The binder covers a patch on 7-methyl-GTP pyrophosphatase from Bdellovibrionales where the face of a helix lies beside the edge of a β-strand. The patch mixes hydrophobic side chains with charged and polar ones, and the strand offers backbone for hydrogen bonding. All structures here are computed, as is every judgement of whether a change strengthens, weakens or preserves binding; nothing is measured.

The target sequence is: MRKQLILASTSKYRQELLHRLNVPFTAMAPLFDEEKHKDPSLAPRALAEKLAFLKAQSLKGEGKVVIGGDQLVSFEGRIIGKSHTTERAVEQLMAMQGKIHELVTAICVFDGDQAIPYTDITRMHMKKMTIEQAQRYVELDQATDCAGSYKIEKHGISLFDKIESEDFTAIQGLPLIALRKILENHLP

The starting design, a 64-residue minibinder, is: MVIRIRIPRSDFNLEPTDDFEVYLSAAERLRDRLRRRGEADARLLGFNYEWDEDDVTFRFHLEQ

This is the structural model for those sequences.
Amino acid sequence: MRKQLILASTSKYRQELLHRLNVPFTAMAPLFDEEKHKDPSLAPRALAEKLAFLKAQSLKGEGKVVIGGDQLVSFEGRIIGKSHTTERAVEQLMAMQGKIHELVTAICVFDGDQAIPYTDITRMHMKKMTIEQAQRYVELDQATDCAGSYKIEKHGISLFDKIESEDFTAIQGLPLIALRKILENHLP
Amino acid sequence: MVIRIRIPRSDFNLEPTDDFEVYLSAAERLRDRLRRRGEADARLLGFNYEWDEDDVTFRFHLEQ
């Protein structure tokens, strides 16, 4: 029996990433209220893992392989959300400049009732910068609609001294190296 | 290897709000058991779980 691969996400970025593995799949919205499950008492990694798990679980079933994912920015034990304004984006960059923050990219794959979790942690070493440099950057990339106030795929690479990653696609939203290994065992 | 972790419902101080909370409890017990067996480096391949009335049983599939 051929199993149906489902991506439990409406994110166009995740869909584009998954296409790189050259496997047929269907993208579907997860069947749960994500806002109800955002528990502020959870550490950032645990929350990302929770959301990835619940997304995949919401669409699981016999003959299905379901991918759930979630990504959070973690800084000094706190979740960093979207800044929404230029002023707050600059404040966010100035808080992180010269320090390390983490991109936590969690996935969970359900093959029927079997769950296969995986989490990537990418350490982002932000350069020291002046407030004027941060202001110019936020204006350049309009970086108010993303957690961390930078867009690595645009000009955001210029903000970093070092990126410690085992899989750069995790930065983009899905850890494709790990996902490929999982799918090879579950979608032969 | 497969390690089974069984948790009585009564072991939860509060009723879990979702299956992830139940998983976290099982994962903690798994880590403790692996540590006691000298197998803390075992890699988790996946797991299944099932409720029977008042208990939940997890089956963790591991590789060293």

Against the target helix, binder loop residue D18 forms a salt bridge with K50 and leans on L54. From the binder's first helix, D19 meets target F53 and Q57, hydrogen bonding to the latter, and F20 lies across target E49, K50 and F53. On the binder's second strand, L44 touches target P117, N48 rests against target Q114, and Y49 contacts target F53 while hydrogen bonding to Q57. Binder F47, on that same strand, fits against target F53, A115 and P117 and makes a backbone hydrogen bond with A115. Each variant is compared with its parent sequence, the best design so far.

The model output for D11->F with F20->Y is severely impaired binding to the target. Binder position 11, in a loop, has no stable target contact either way. Y20 keeps the packing on target E49, K50 and F53 and adds a hydrogen bond to E49, while binder E21 gains a salt bridge to K50. The contacts do not explain the loss.

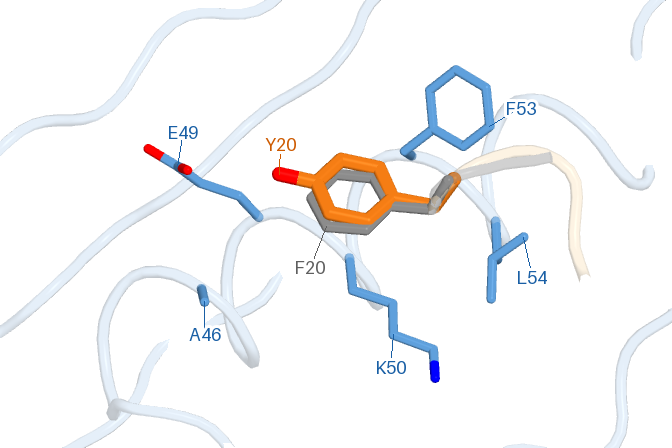
F20->Y is shown with the old side chain in gray, the new one in orange, and target A46, E49, K50, F53 and L54 in blue. Only one of the repeated predictions is pictured each time, with dashes for its possible hydrogen bonds; the text counts only contacts that most of the models share.

D18->L with F20->D yields a binder predicted to grip the target far less firmly than the parent sequence. The variant cannot be placed reliably, so we can only reason from the old contacts. Leucine cannot form the salt bridge to target K50, and aspartate replaces a broad ring with a negative charge near target E49. Either could be costly.

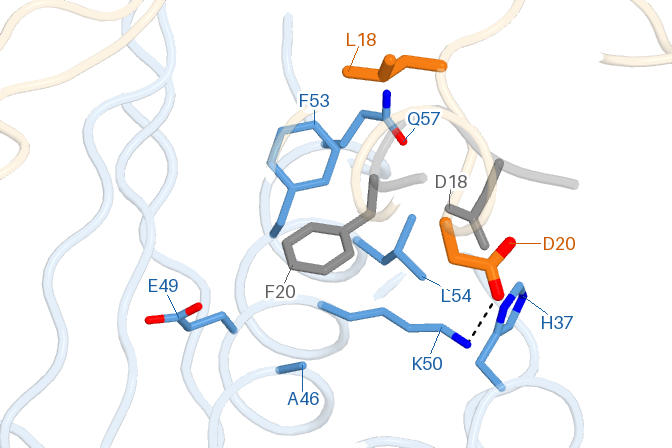
F20->D and D18->L are shown with target H37, A46, E49, K50, F53, L54 and Q57.

After D18->I and F47->N, the predicted affinity is much lower, and no convincing pose emerges. Again the charge that pairs with target K50 is gone. Asparagine retains the backbone groups that bond to target A115, but its small polar side chain is probably a poor replacement for a ring between target F53 and P117.

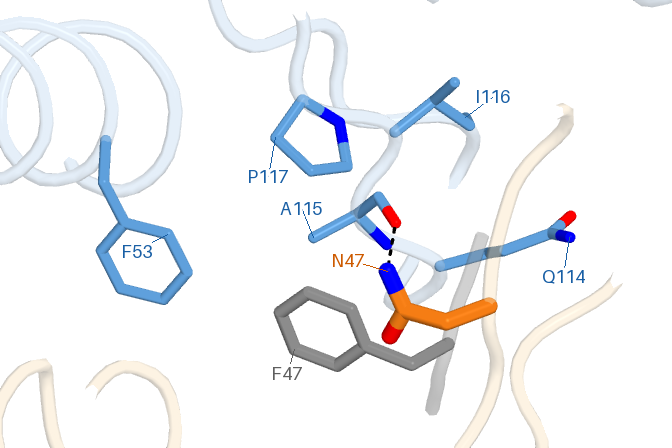
F47->N is shown with target F53, Q114, A115, I116 and P117.

Assessed with F20->V and N48->Y, the binder is predicted to fall far short of the parent sequence. Its position on the target is uncertain. Valine is short and β-branched, so it may neither span the surface from target E49 to F53 nor suit the binder's helix. The bulkier residue beside target Q114 could also contribute.

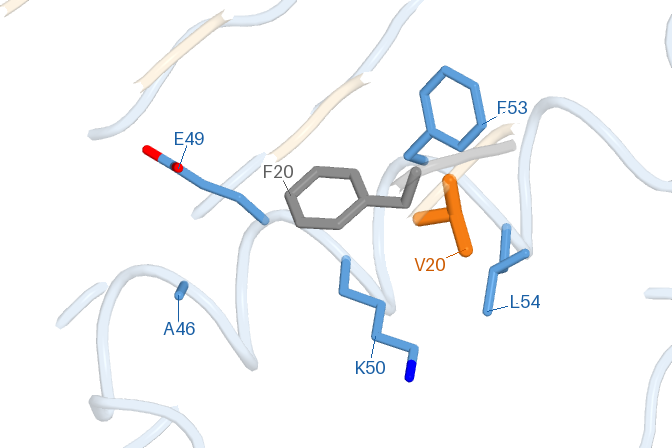
F20->V is shown with target A46, E49, K50, F53 and L54.

The computed outcome of L45->W with F47->L is a large loss of target engagement. In the parent sequence, L45 only grazes target I116, whereas F47 reaches both the target's helix and its strand. Leucine at 47 stays hydrophobic but lacks the flat ring, and tryptophan at 45 adds considerable bulk. There is no dependable pose to show whether either fits.

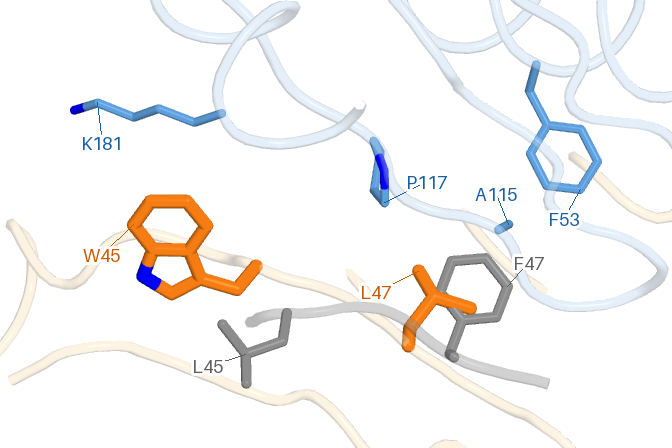
F47->L and L45->W are shown with target F53, A115, P117 and K181.

For F20->Y with Y23->M, the model reports greatly weakened binding. Y20 still covers target E49, K50 and F53. Further along the binder helix, Y23 brushes target P117 but methionine makes no lasting contact, and binder L44 loses its hold on that proline too. Y23 may help organize this corner, although Y20, present now in both of these docked but poor variants, is also a suspect.

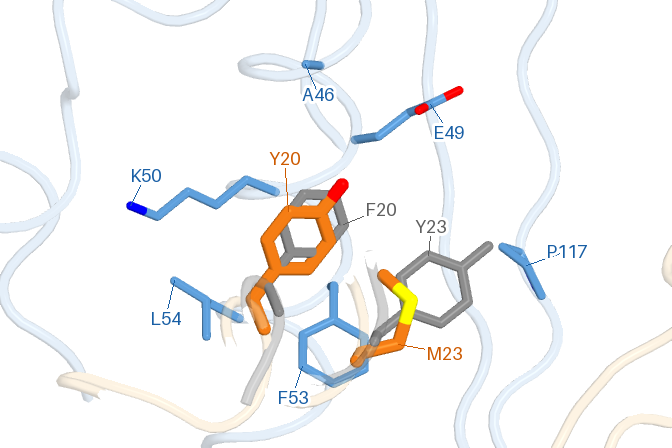
F20->Y and Y23->M are shown with target A46, E49, K50, F53, L54 and P117.

D18->P with Y23->P gives a binder expected to hold the target far more weakly than the parent sequence. No reliable complex is found. Proline at 18 cannot pair with target K50, and proline at 23 removes a backbone NH within a helix, so the damage may extend to the binder's own fold.

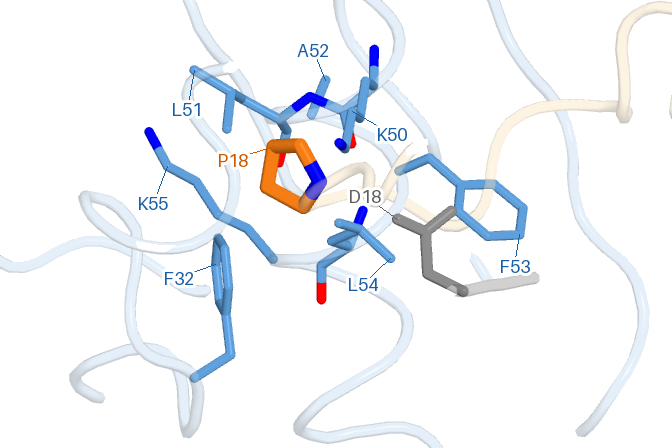
D18->P is shown with the variant laid onto the parent sequence's pose, near target F32 and K50 through K55.

After F20->I and N48->F, the modelled affinity drops steeply, and the binding mode is unresolved. Isoleucine, like valine, is hydrophobic but branched, and probably cannot reproduce the ring's contact with target E49, K50 and F53. It also arrives together with an aromatic residue beside target Q114, so the two effects remain entangled.

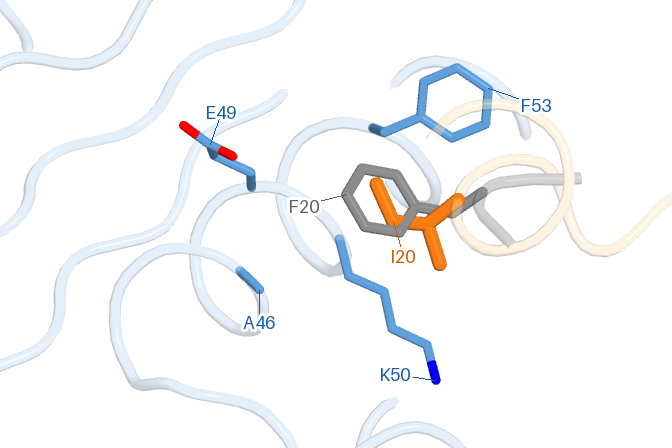
F20->I is shown with the variant superimposed on the parent sequence's pose, beside target A46, E49, K50 and F53.

Assessed with F47->Y and N48->R, the binder outperforms the parent sequence in the prediction, and both swaps are carried forward. Y47 keeps the backbone hydrogen bond to target A115 and the packing on A115 and P117, though its contact with F53 drops out. R48 lies against target Q114, as the asparagine does. Tyrosine preserves the aromatic shape, and arginine may benefit from the nearby acidic target D113, but no salt bridge is seen. The contacts do not account for the gain, and neither swap can take sole credit.

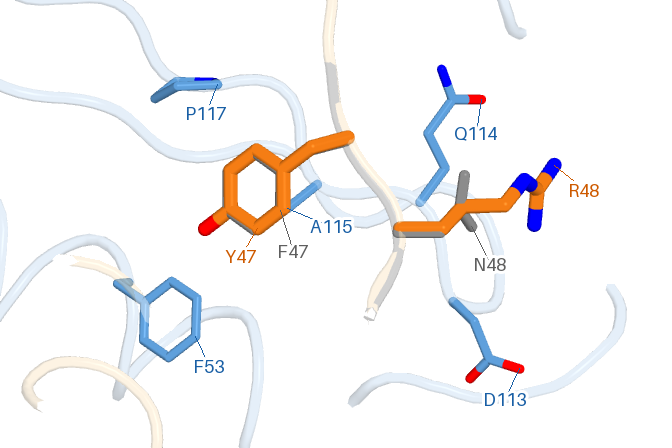
F47->Y and N48->R are shown with target F53, D113, Q114, A115 and P117.

The predicted outcome of E21->D is essentially no change in engagement, and the swap is not kept. E21, on the binder's first helix, has no persistent target contact, and the shorter aspartate only skims target K50. Keeping the charge at such a peripheral site seems to disturb little.

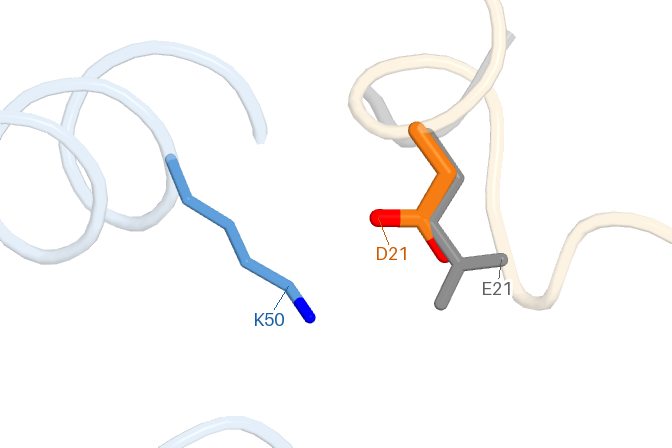
E21->D is shown with target K50.

The model output for D19->H is sharply impaired binding. Locally little changes, since histidine, like aspartate, contacts target F53 and hydrogen bonds to Q57. Next door, however, binder D18 loses both its salt bridge to target K50 and its contact with L54, while binder T17 comes to rest on target H37 and L54. The larger side chain appears to shift the loop, and the new contacts apparently do not compensate.

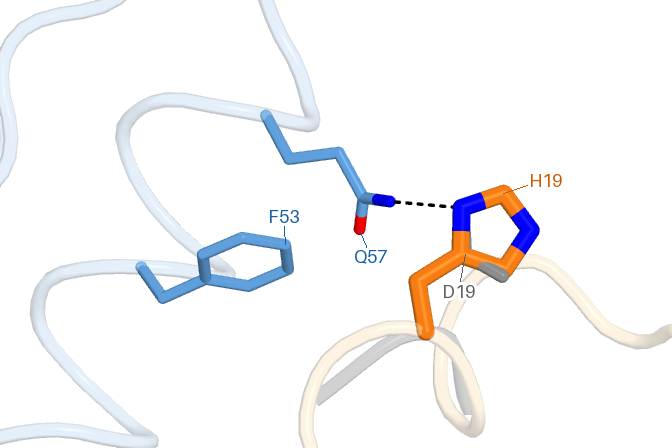
D19->H is shown with target F53 and Q57.

D19->K with F20->V yields a binder whose computed grip is far weaker than that of the parent sequence. It has no trustworthy pose. Lysine reverses the charge and lengthens the side chain beside target F53 and Q57, on a helix that already carries K50, while valine again removes the neighbouring ring. Both are plausible causes.

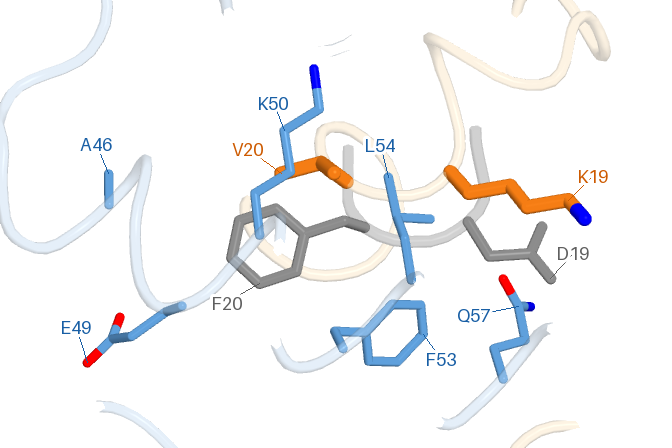
F20->V and D19->K are shown with the variant laid onto the parent sequence's pose, near target A46, E49, K50, F53, L54 and Q57.

After D19->L alone, the expected affinity is far lower, and the binder no longer docks with confidence. Leucine might look like a good partner for target F53, but its side chain cannot hydrogen bond to Q57. Since histidine keeps that bond and also fares badly, aspartate's small size or negative charge probably matters as well.

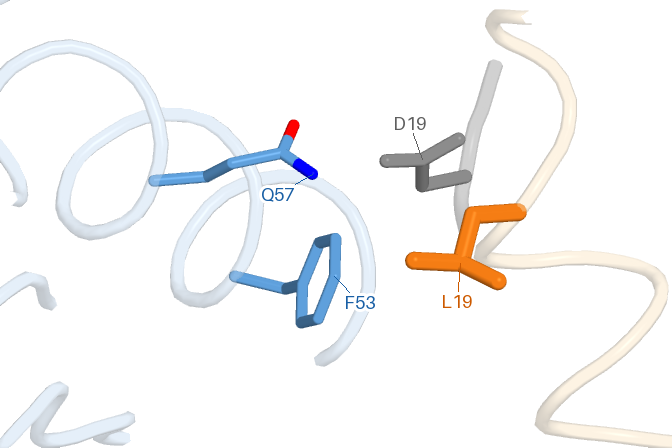
D19->L is shown with target F53 and Q57.

Assessed with G46->S, the binder is predicted to outperform the parent sequence, and the serine is carried forward with Y47 and R48. Glycine, in the binder's second strand, makes only glancing contact with target Q114, A115 and I116. Serine hydrogen bonds to Q114 and sits against Q114 and I116, and binder Y47 now reaches target F53. A small polar side chain seems to fill unused space here, and replacing a flexible glycine may also steady the strand.

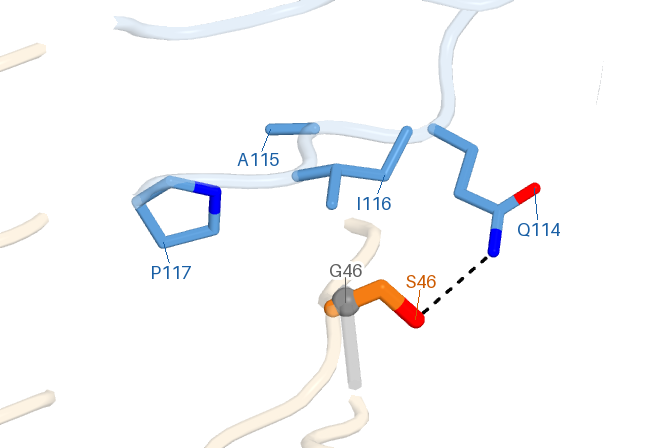
G46->S is shown with target Q114, A115, I116 and P117.

The modelled outcome of N13->D is no appreciable change in engagement, so the parent sequence stays. Neither residue at this binder loop position makes sustained contact with the target, and the added charge is presumably too remote to matter.

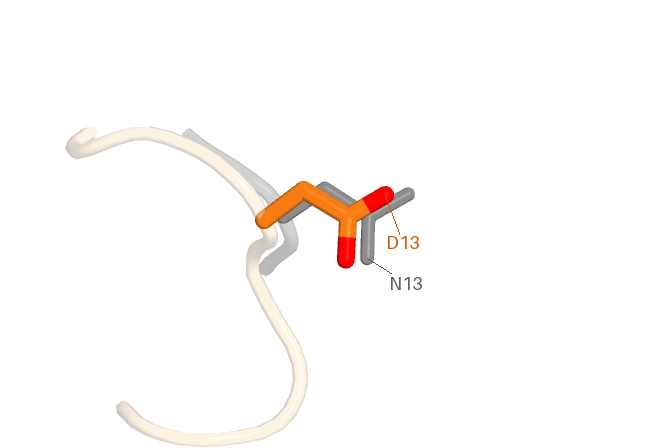
N13->D is shown, with no target residue near enough to draw.

For Y49->K, the model gives much poorer binding. Tyrosine sets its ring against target F53 and hydrogen bonds to Q57, whereas lysine finds no stable partner. Binder D18 also slips off target L54, and binder Y47 off F53, which suggests that Y49 helps seat both the loop and the strand.

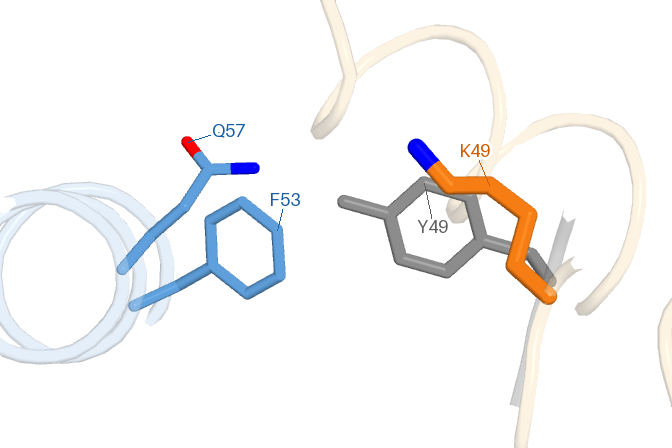
Y49->K is shown with target F53 and Q57.

E21->D, now in the presence of S46, yields a binder predicted to grip the target about as firmly as the parent sequence. As before, glutamate has no steady partner and aspartate scarcely reaches target K50. The swap is not retained.

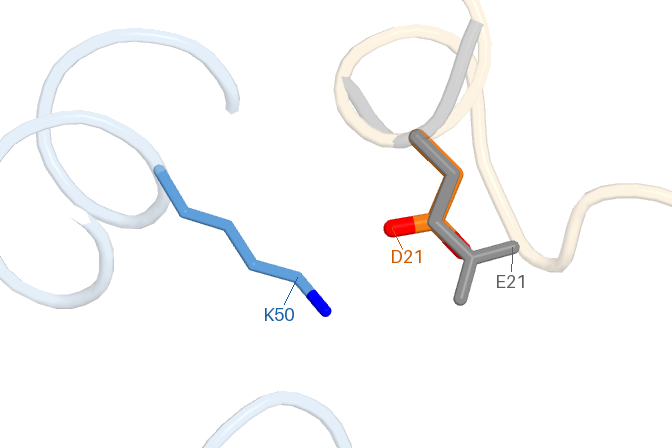
E21->D is shown beside target K50.

The best design overall carries G46->S, F47->Y and N48->R. It is predicted to bind far better than the starting design, and its interface is modelled with confidence.

Its sequence is: MVIRIRIPRSDFNLEPTDDFEVYLSAAERLRDRLRRRGEADARLLSYRYEWDEDDVTFRFHLEQ

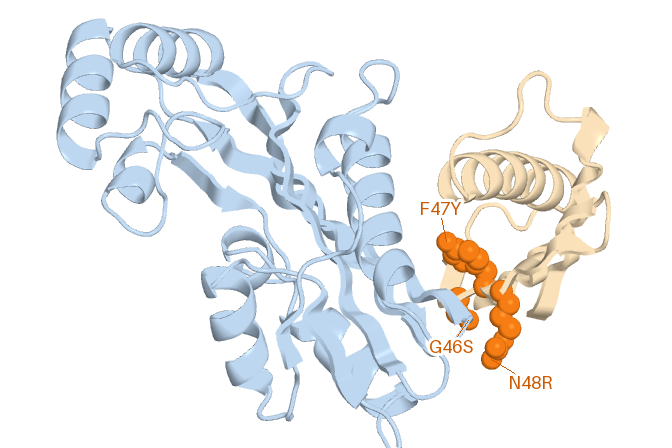
The whole final complex is shown with the target in pale blue, the binder in pale orange, and the side chains changed from the start as orange spheres.

The predictions favor a binder that holds the target's helix and strand together, with several side chains converging on target F53. On the helix side, they favor aspartate at binder position 18 to pair with target K50, aspartate at 19 to meet F53 and Q57, and phenylalanine at 20 to cover E49, K50 and F53. Single swaps support D19 directly. The case for D18 and F20 is less direct, since each is only ever replaced alongside another residue.

On the strand side, they favor a small hydrogen-bonding serine at binder position 46, against target Q114 and I116, and an aromatic ring at 47 over target A115 and P117, with the backbone hydrogen bond intact. Tyrosine at 47 and arginine at 48 are favored as a pair, and tyrosine at 49 supplies both a ring for target F53 and a hydrogen bond for Q57. Conservative swaps at binder positions 13 and 21 make little predicted difference. The predictions argue against larger residues at 19 and lysine at 49, and, more tentatively, against removing the charge at 18, replacing the phenylalanine at 20, giving up the ring at 47, or putting proline into the first helix.